The target is a CARD domain-containing protein from Branchiostoma.

Target sequence: MSNQRTQNRVRSTTAPGGIPWDKEFLRKYRVELRDGMTPITLKLVLDKLMAFKVLTDEEEDLILNDGKTRKDKIRNLLDILPSKGQGAIARFKTALAQVDEPSSQLVKNLDAMEAETSLR

Starting binder sequence: SDDDEDFEELAKLFKKNKDDPSAGRLKFYINNELNELILIAESGSEELLEEFKKDTAEDLEYYQRKYRGNPSLMEIVEIIKKILDKEIKKLE

Predicted structure:
């Protein structure tokens, strides 16, 4: 009868467990993300984002060299991610969840905090 | 000592609120800030200390606004502020 294919196929790419992060999530939890990453965590996350091809060498240099403090460097990272799109934000969540146990727990805590906001 | 009493009270509050993810986040916050202060003390940099003081004041104001409707979390935030203020003063 009909040969029409579904036009709005959802991509099968899965985000890490919990909720999908988007740029509104990064804006809402900017302080928690900034405060939750240690210097070692930041370096490991940047290494993964380079491996995922989310960041170029030039962008990594900008993040690390334009900021003097850990918090400034994390601010620079959080400012770049939304401009690179939803895929970049998803890979940031993946990277943060993978690099060490405290960061995996940070991801779980933020997902739980956002879920509580939805339930009120 | 007074310092030990504040850390003991904070530990009790974290245990009491162990199922609240916001309390879990605040536990990582104070630990990360204390570790950064160790690095600043080792560096001897007055510039890094002043930037840390500015950032800490902004963070604590953010958490005070965020949790004003939650007495348990506000109690945690206020003890964290007390601890960080004392630790910063030791380096001045």
């Amino acid at each position: 009868m009909s040969n029409q294919r579904t036009q709005n196929r959802v991509r099968s790419t899965t985000a890490p467990g919990g909720i999908p992060w988007d740029k509104e999530f990064l804006r809402k939890y900017r302080v928690e993300l900034r405060d939750g990453m240690t210097p070692i965590t930041l370096k490991l996350v940047l290494d993964k984002l380079m491996a995922f091809k989310v960041l170029t060498d030039e962008e990594e240099d900008l993040i690390l060299n334009d900021g003097k403090t850990r918090k400034d460097k994390i601010r620079n990272l959080l400012d770049i991610l939304p401009s690179k799109g939803q895929g970049a934000i998803a890979r940031f969540k993946t990277a943060l969840a993978q690099v060490d146990e405290p960061s995996s727990q940070l991801v779980k805590n933020l997902d739980a905090m956002e879920a509580e906001t939805s339930l009120r | 000592s007074d310092d030990d009493e504040d850390f003991e009270e904070l530990a009790k509050l974290f245990k009491k609120n162990k199922d609240d993810p916001s309390a879990g986040r605040l536990k990582f916050y104070i630990n990360n800030e204390l570790n950064e202060l160790i690095l600043i003390a080792e560096s001897g940099s007055e510039e890094l200390l002043e930037e840390f003081k500015k950032d800490t004041a902004e963070d604590l104001e953010y958490y005070q606004r965020k949790y004003r409707g939650n007495p348990s979390l506000m109690e945690i935030v206020e003890i964290i502020k007390k601890i960080l203020d004392k630790e910063i003063k030791k380096l001045e």

All structures and outcomes here were computed, so gains and losses reflect predictions rather than measured affinities.

The first variant, D59R, replaced an aspartate on the binder's third helix that formed salt bridges with target Arg34 and Lys71 while lying close to the like-charged Asp35. The result was a large predicted loss, and the binder could no longer be placed reliably. A long, positive side chain probably clashed with the two basic residues in both charge and size.

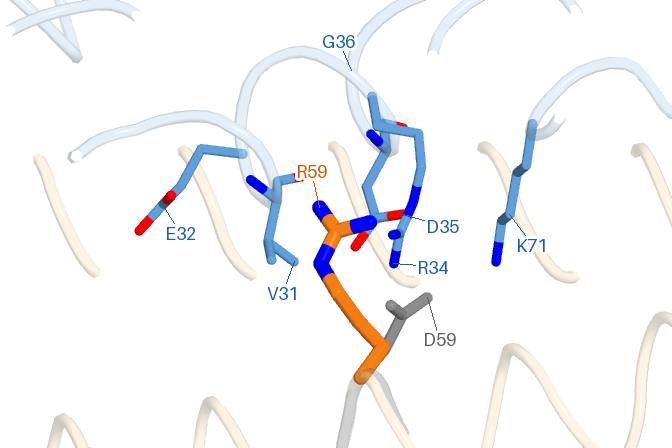
D59R overlaid on the starting pose near target Arg34, Asp35 and Lys71, with the old side chain gray, the new one orange and target residues blue. These views use one predicted model apiece and draw its polar contacts as dashes; only those that persist from model to model count as bonds in the text.

P21D changed a proline on the binder's second helix that rested against target Asn109, Ala112, Met113 and Glu116. This too brought a large predicted loss, with no dependable model of the complex. Aspartate may have been a poor match for a partly nonpolar patch bordered by a glutamate.

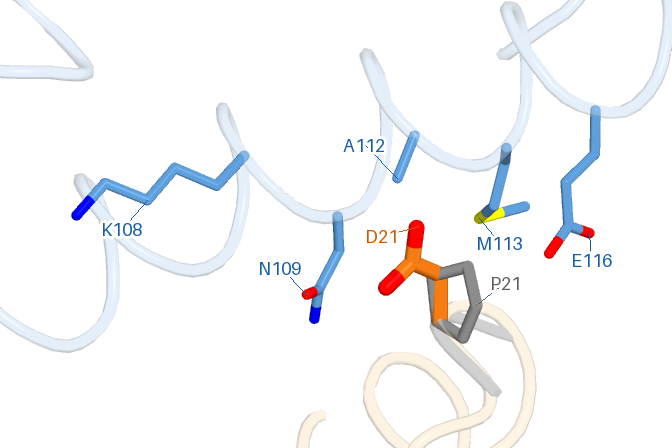
P21D overlaid on the starting pose, beside target Asn109, Ala112, Met113 and Glu116.

Further along that helix, F28M exchanged a phenylalanine that lay against target Pro102 and Gln105. The predicted gain was large, and this variant became the current lead. Met28 reached target Leu106, and binder Arg25 picked up a contact with Met113. A flexible hydrophobic chain seemed to settle into this surface better than a rigid ring.

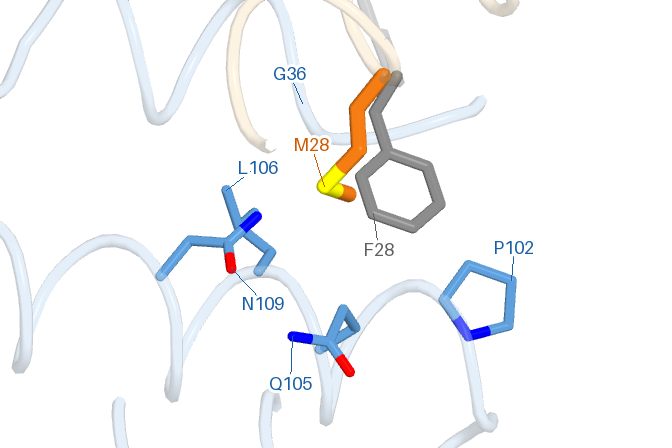
F28M with target Pro102, Gln105 and Leu106.

The next variant combined E36V and E51D. Binder Glu36 had leaned on target Arg70 and formed a salt bridge with it, while Glu51, on the third helix, touched Thr69 and sat near the acidic Asp72. Together they gave a large predicted loss and left the binder's position uncertain. Valine could not have kept the salt bridge, but the effect of shortening Glu51 was not separable.

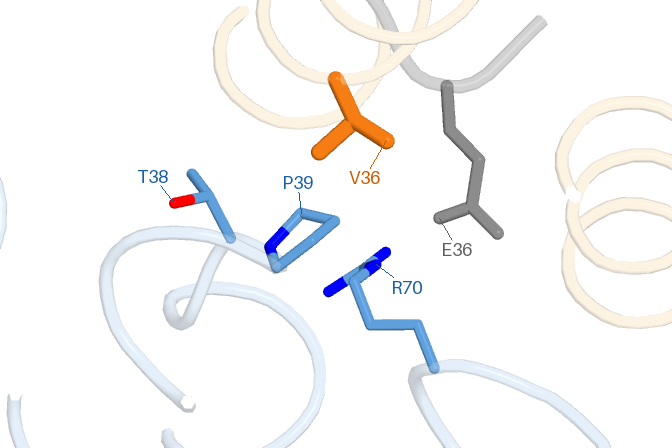
E36V near target Thr38, Pro39 and Arg70.

P21Q was paired with E33A, altering both the proline against the target's Met113 patch and a second-helix glutamate that bridged Arg70 and Lys71, close to Asp35. A large predicted loss followed, without a trustworthy pose. Either the missing proline contacts or the missing charge could have contributed.

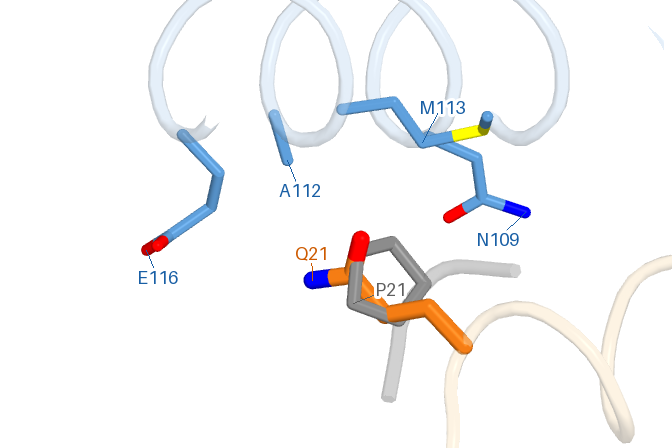
P21Q beside target Asn109, Ala112, Met113 and Glu116.

Y62N replaced a third-helix tyrosine that covered target Val31 and Glu32 and hydrogen-bonded to the latter. The predicted loss was large, and no convincing complex emerged. Asparagine can form hydrogen bonds, but it probably lacked the reach and surface area to stand in for the ring.

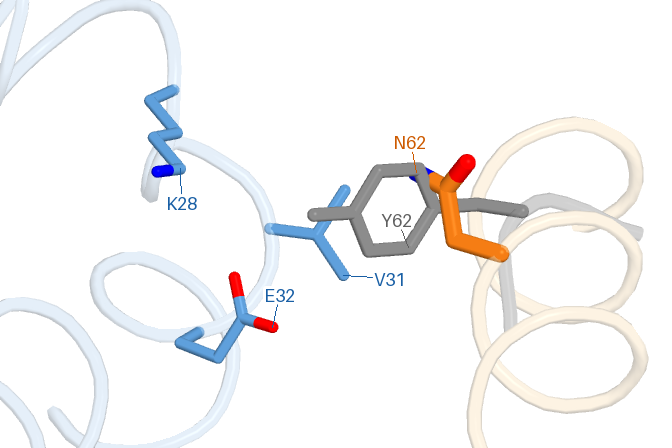
Y62N with target Lys28, Val31 and Glu32.

Another binder tyrosine, lying against target Asp35 from the second helix, was trimmed by Y29A. The prediction was essentially unchanged, and the current lead stayed. Alanine still touched Asp35, binder Arg25 added contacts with Leu106 and Leu110, and binder Asp55 came near the like-charged Asp72. This ring appeared dispensable.

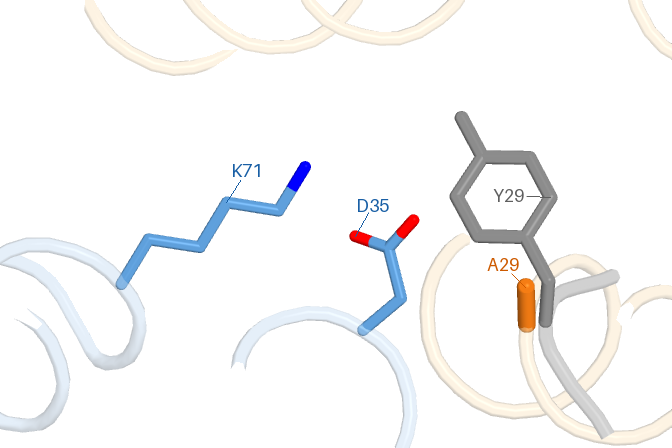
Y29A near target Asp35 and Lys71.

E33K and E36L together changed both binder glutamates that paired with target Arg70, the first of which also reached Lys71. The variant suffered a large predicted loss and had no well-defined pose. Swapping two negative charges for a positive one and a hydrocarbon presumably turned attraction to this basic patch into repulsion, though neither mutation's share was known.

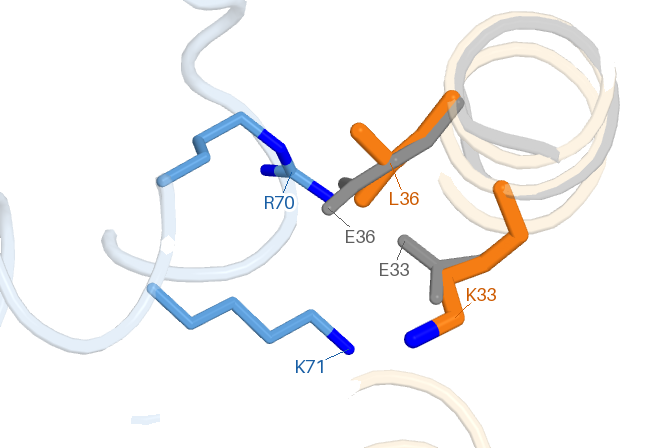
E33K and E36L overlaid on the current lead's pose, facing target Arg70 and Lys71.

E33P came with D55A. Binder Glu33 had bridged target Arg70 and Lys71, and Asp55, on the third helix, had lain against Lys71 and formed a salt bridge with Arg75. Again there was a large predicted loss, with the arrangement of the chains unresolved. Two acidic groups were gone, and proline may also have disturbed the helix.

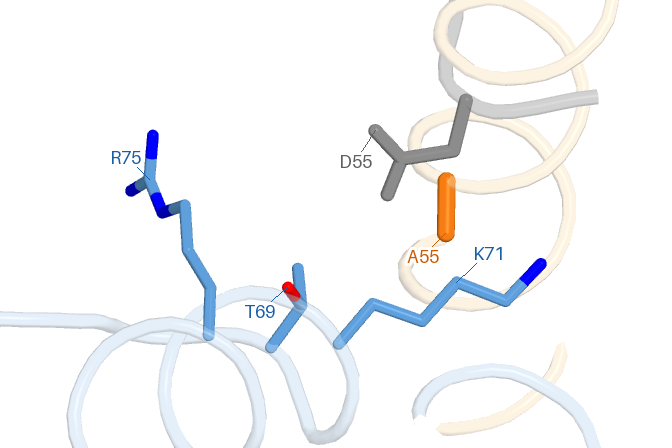
D55A with target Thr69, Lys71 and Arg75.

The following variant joined E36D, at the binder's contact with target Arg70, to D55Y, at its contact with Lys71 and Arg75. It showed a large predicted loss. Asp36 kept the Arg70 salt bridge, and Tyr55 lay against Arg34 and Lys71 and hydrogen-bonded to Asp72. However, the bridge from position 55 to Arg75 disappeared, as did one from binder Glu47 to target Lys68. That suggested the tyrosine's contacts were a poor trade for charge pairs, although this variant alone could not assign the blame.

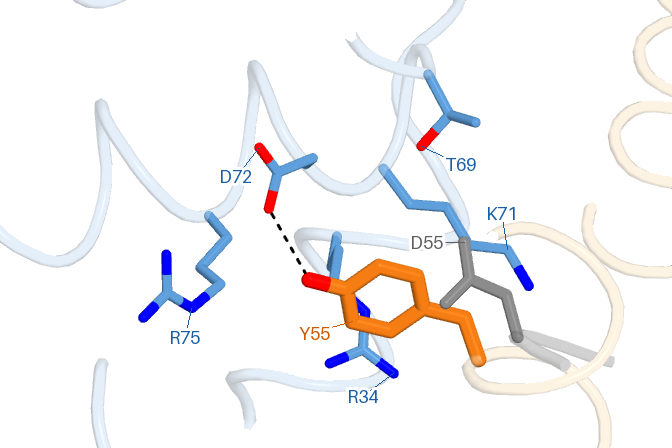
D55Y among target Arg34, Lys71, Asp72 and Arg75.

On its own, E36K reversed the charge of the binder glutamate paired with target Arg70. The outcome was a large predicted loss, and the binder found no reliable position. Repulsion between the lysine and Arg70 was the simplest explanation.

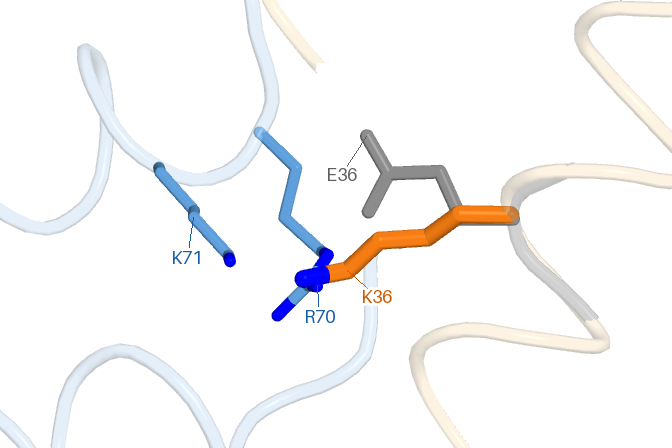
E36K overlaid on the current lead's pose, near target Arg70 and Lys71.

E36P put proline in place of that same partner of target Arg70. This also produced a large predicted loss and an uncertain complex. Proline offers neither a charge nor a backbone amide hydrogen, so it could have cost both the salt bridge and some helical regularity.

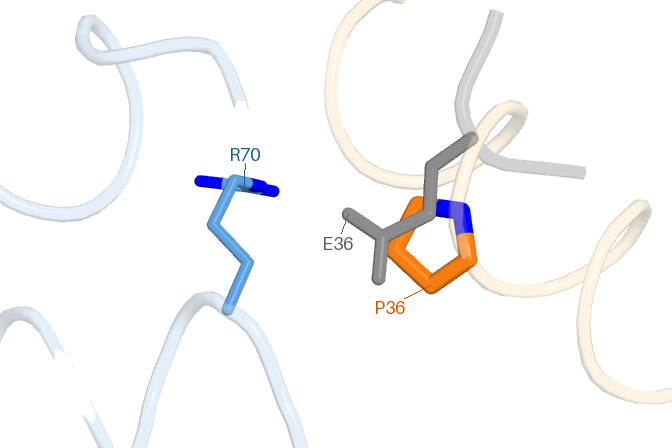
E36P opposite target Arg70.

A11I and D59S were introduced together. Ala11, on the binder's first helix, had no consistent contact with the target, whereas Asp59 bridged Arg34 and Lys71 next to the acidic Asp35. The pair delivered a predicted gain, and both mutations entered the current lead. Ile11 remained away from the interface, and Ser59 hydrogen-bonded to both Arg34 and Asp35. Binder Glu58 gained salt bridges with Arg34 and Arg75, while Arg25 lost one with Asp35. A small neutral hydroxyl plausibly suited a spot flanked by opposite charges better than aspartate or arginine had, though an indirect contribution from Ile11 could not be excluded.

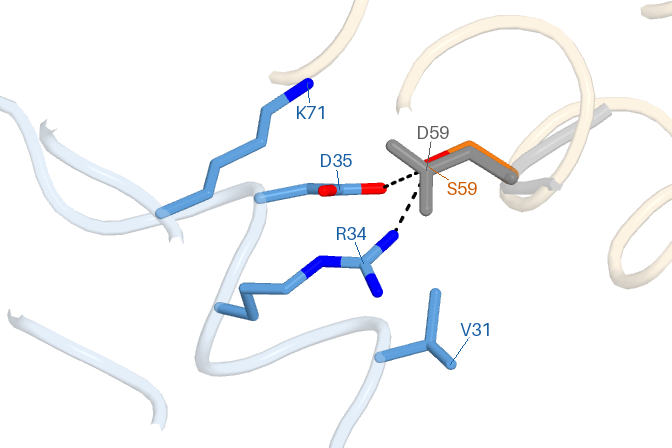
D59S with target Arg34, Asp35 and Lys71.

Y63W enlarged a third-helix tyrosine that touched target Val31 and hydrogen-bonded to Asp35. The change caused a large predicted loss. Tryptophan lay against Glu32 instead, making neither of the old contacts. Elsewhere, binder Met28 traded Gln105 for Pro102, and Lys66 touched target Met113 while Pro21 lost it. The tyrosine hydroxyl probably mattered, and the bulkier ring may have nudged the binder out of place.

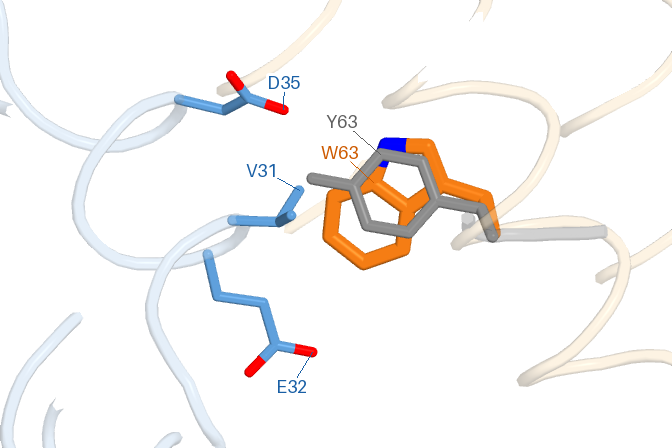
Y63W beside target Val31, Glu32 and Asp35.

Further along the third helix, K66F replaced a lysine that formed a salt bridge with target Glu32. This gave a predicted loss, though a more moderate one. Phe66 contacted target Lys28 and Met113, and binder Arg25 took up a bridge to Glu32. Since that glutamate still had a partner, an awkward fit of the ring was as plausible a cause as the missing charge.

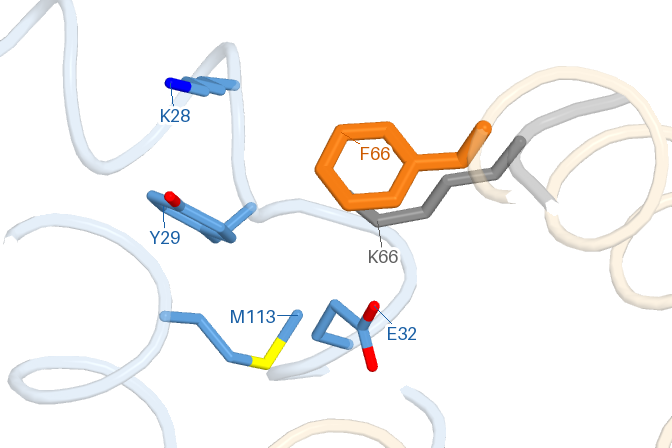
K66F with target Lys28, Glu32 and Met113.

E33G, made alone, removed the binder side chain that bridged target Arg70 and Lys71 near Asp35. A predicted loss resulted. Glycine made no lasting contact with the target, and it also tends to loosen helices. Together with the earlier paired mutations here, this suggested that the glutamate was useful despite its like-charged neighbor.

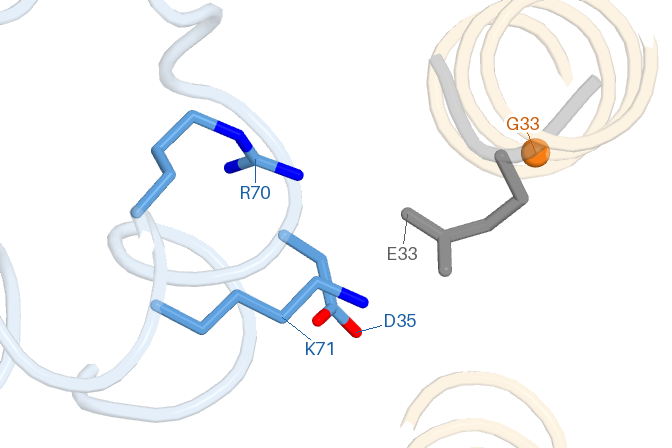
E33G near target Asp35, Arg70 and Lys71.

Y62E returned to the binder tyrosine that covered target Val31 and Glu32 and hydrogen-bonded to Glu32. The model reported a predicted loss. Glutamate kept only the Val31 contact. Binder Tyr63 now touched Glu32, and new hydrogen bonds involving backbone atoms linked Asp55 to target Arg34 and Lys66 to target Lys28, but Met28 lost Gln105. As with asparagine, the absent ring was a likely cause, perhaps compounded by placing an acid near Glu32.

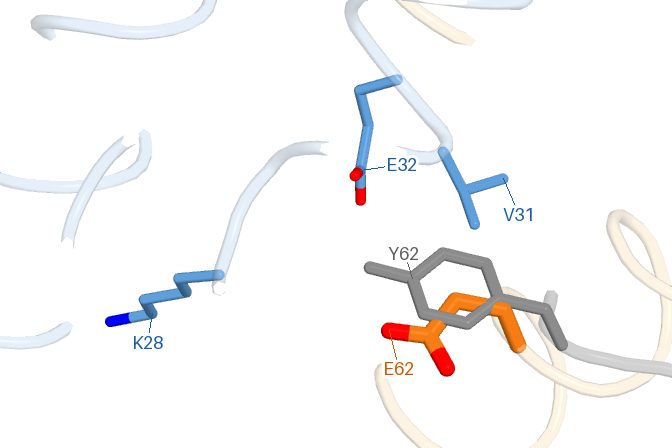
Y62E with target Lys28, Val31 and Glu32.

E36D was then made by itself, shortening the binder glutamate that formed a salt bridge with target Arg70. It yielded a predicted gain and became the current lead. Asp36 kept the bridge and also nestled against the arginine. Binder Met28 gained contacts with Gly36 and Thr38 of the target, and Arg25 paired with Glu32. Meanwhile, Pro21 left Asn109 and Ala112, and Asp20 moved away from the like-charged Glu116. The shorter acid apparently let the helix sit a little differently without giving up its charge pair. This also pointed to D55Y as the problem in the earlier combination, although the background had since changed.

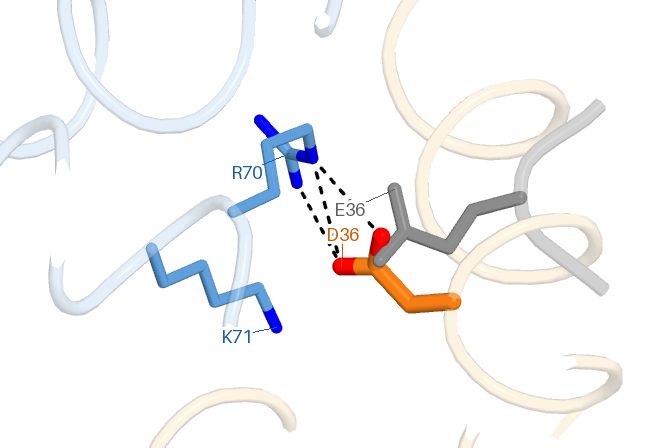
E36D facing target Arg70 and Lys71.

K66L replaced a binder lysine that by now only grazed target Glu32 and Met113. There was no appreciable predicted gain or loss, so the mutation was not kept. Leucine rested against Met113. With Arg25 already paired to Glu32 in the current lead, the lysine's charge probably had little to add, and neither did the new hydrophobic contact.

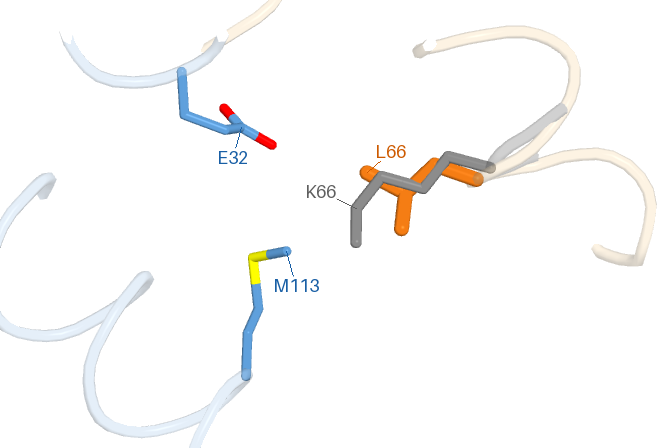
K66L beside target Glu32 and Met113.

The best design overall carried A11I, F28M, E36D and D59S. It showed a large predicted gain over the start, and its interface was modelled with confidence.

Final binder sequence: SDDDEDFEELIKLFKKNKDDPSAGRLKMYINNELNDLILIAESGSEELLEEFKKDTAESLEYYQRKYRGNPSLMEIVEIIKKILDKEIKKLE

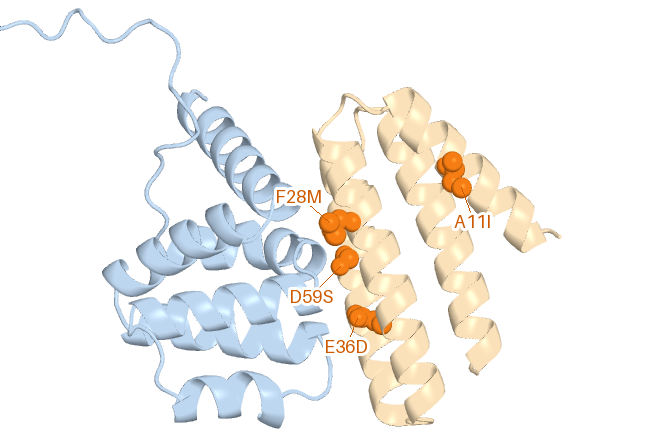
The final complex, with the target pale blue, the binder pale orange and the side chains that differ from the start shown as orange spheres.

The predictions favored a binder whose second and third helices presented acids to the target's basic residues. These were Glu33 for Arg70 and Lys71, an acid at 36 for Arg70, preferably aspartate, and Asp55 for Arg75. Binder Glu51 and Glu58 added bridges to Arg75 and Arg34, though neither was tested alone. At position 59, between target Arg34 and Asp35, the preferred design had a small, neutral serine.

Beyond the charge pairs, the models favored a flexible methionine at binder position 28, against target Gly36, Thr38 and Pro102, and tyrosines at 62 and 63 to cover Val31 and hydrogen-bond to Glu32 and Asp35. Binder Arg25 and Asn32, never mutated, also engaged Glu32 and the Asp35 backbone, respectively. Position 29 tolerated alanine, and 66 tolerated leucine, though phenylalanine there fared worse in an earlier lead.

The predictions argued against positive charges at binder positions 36 and 59, proline at 36, and removing the acids at 33 and 55, although 55 was only changed in pairs. They also disfavored aspartate in place of Pro21, smaller polar residues at 62 and tryptophan at 63.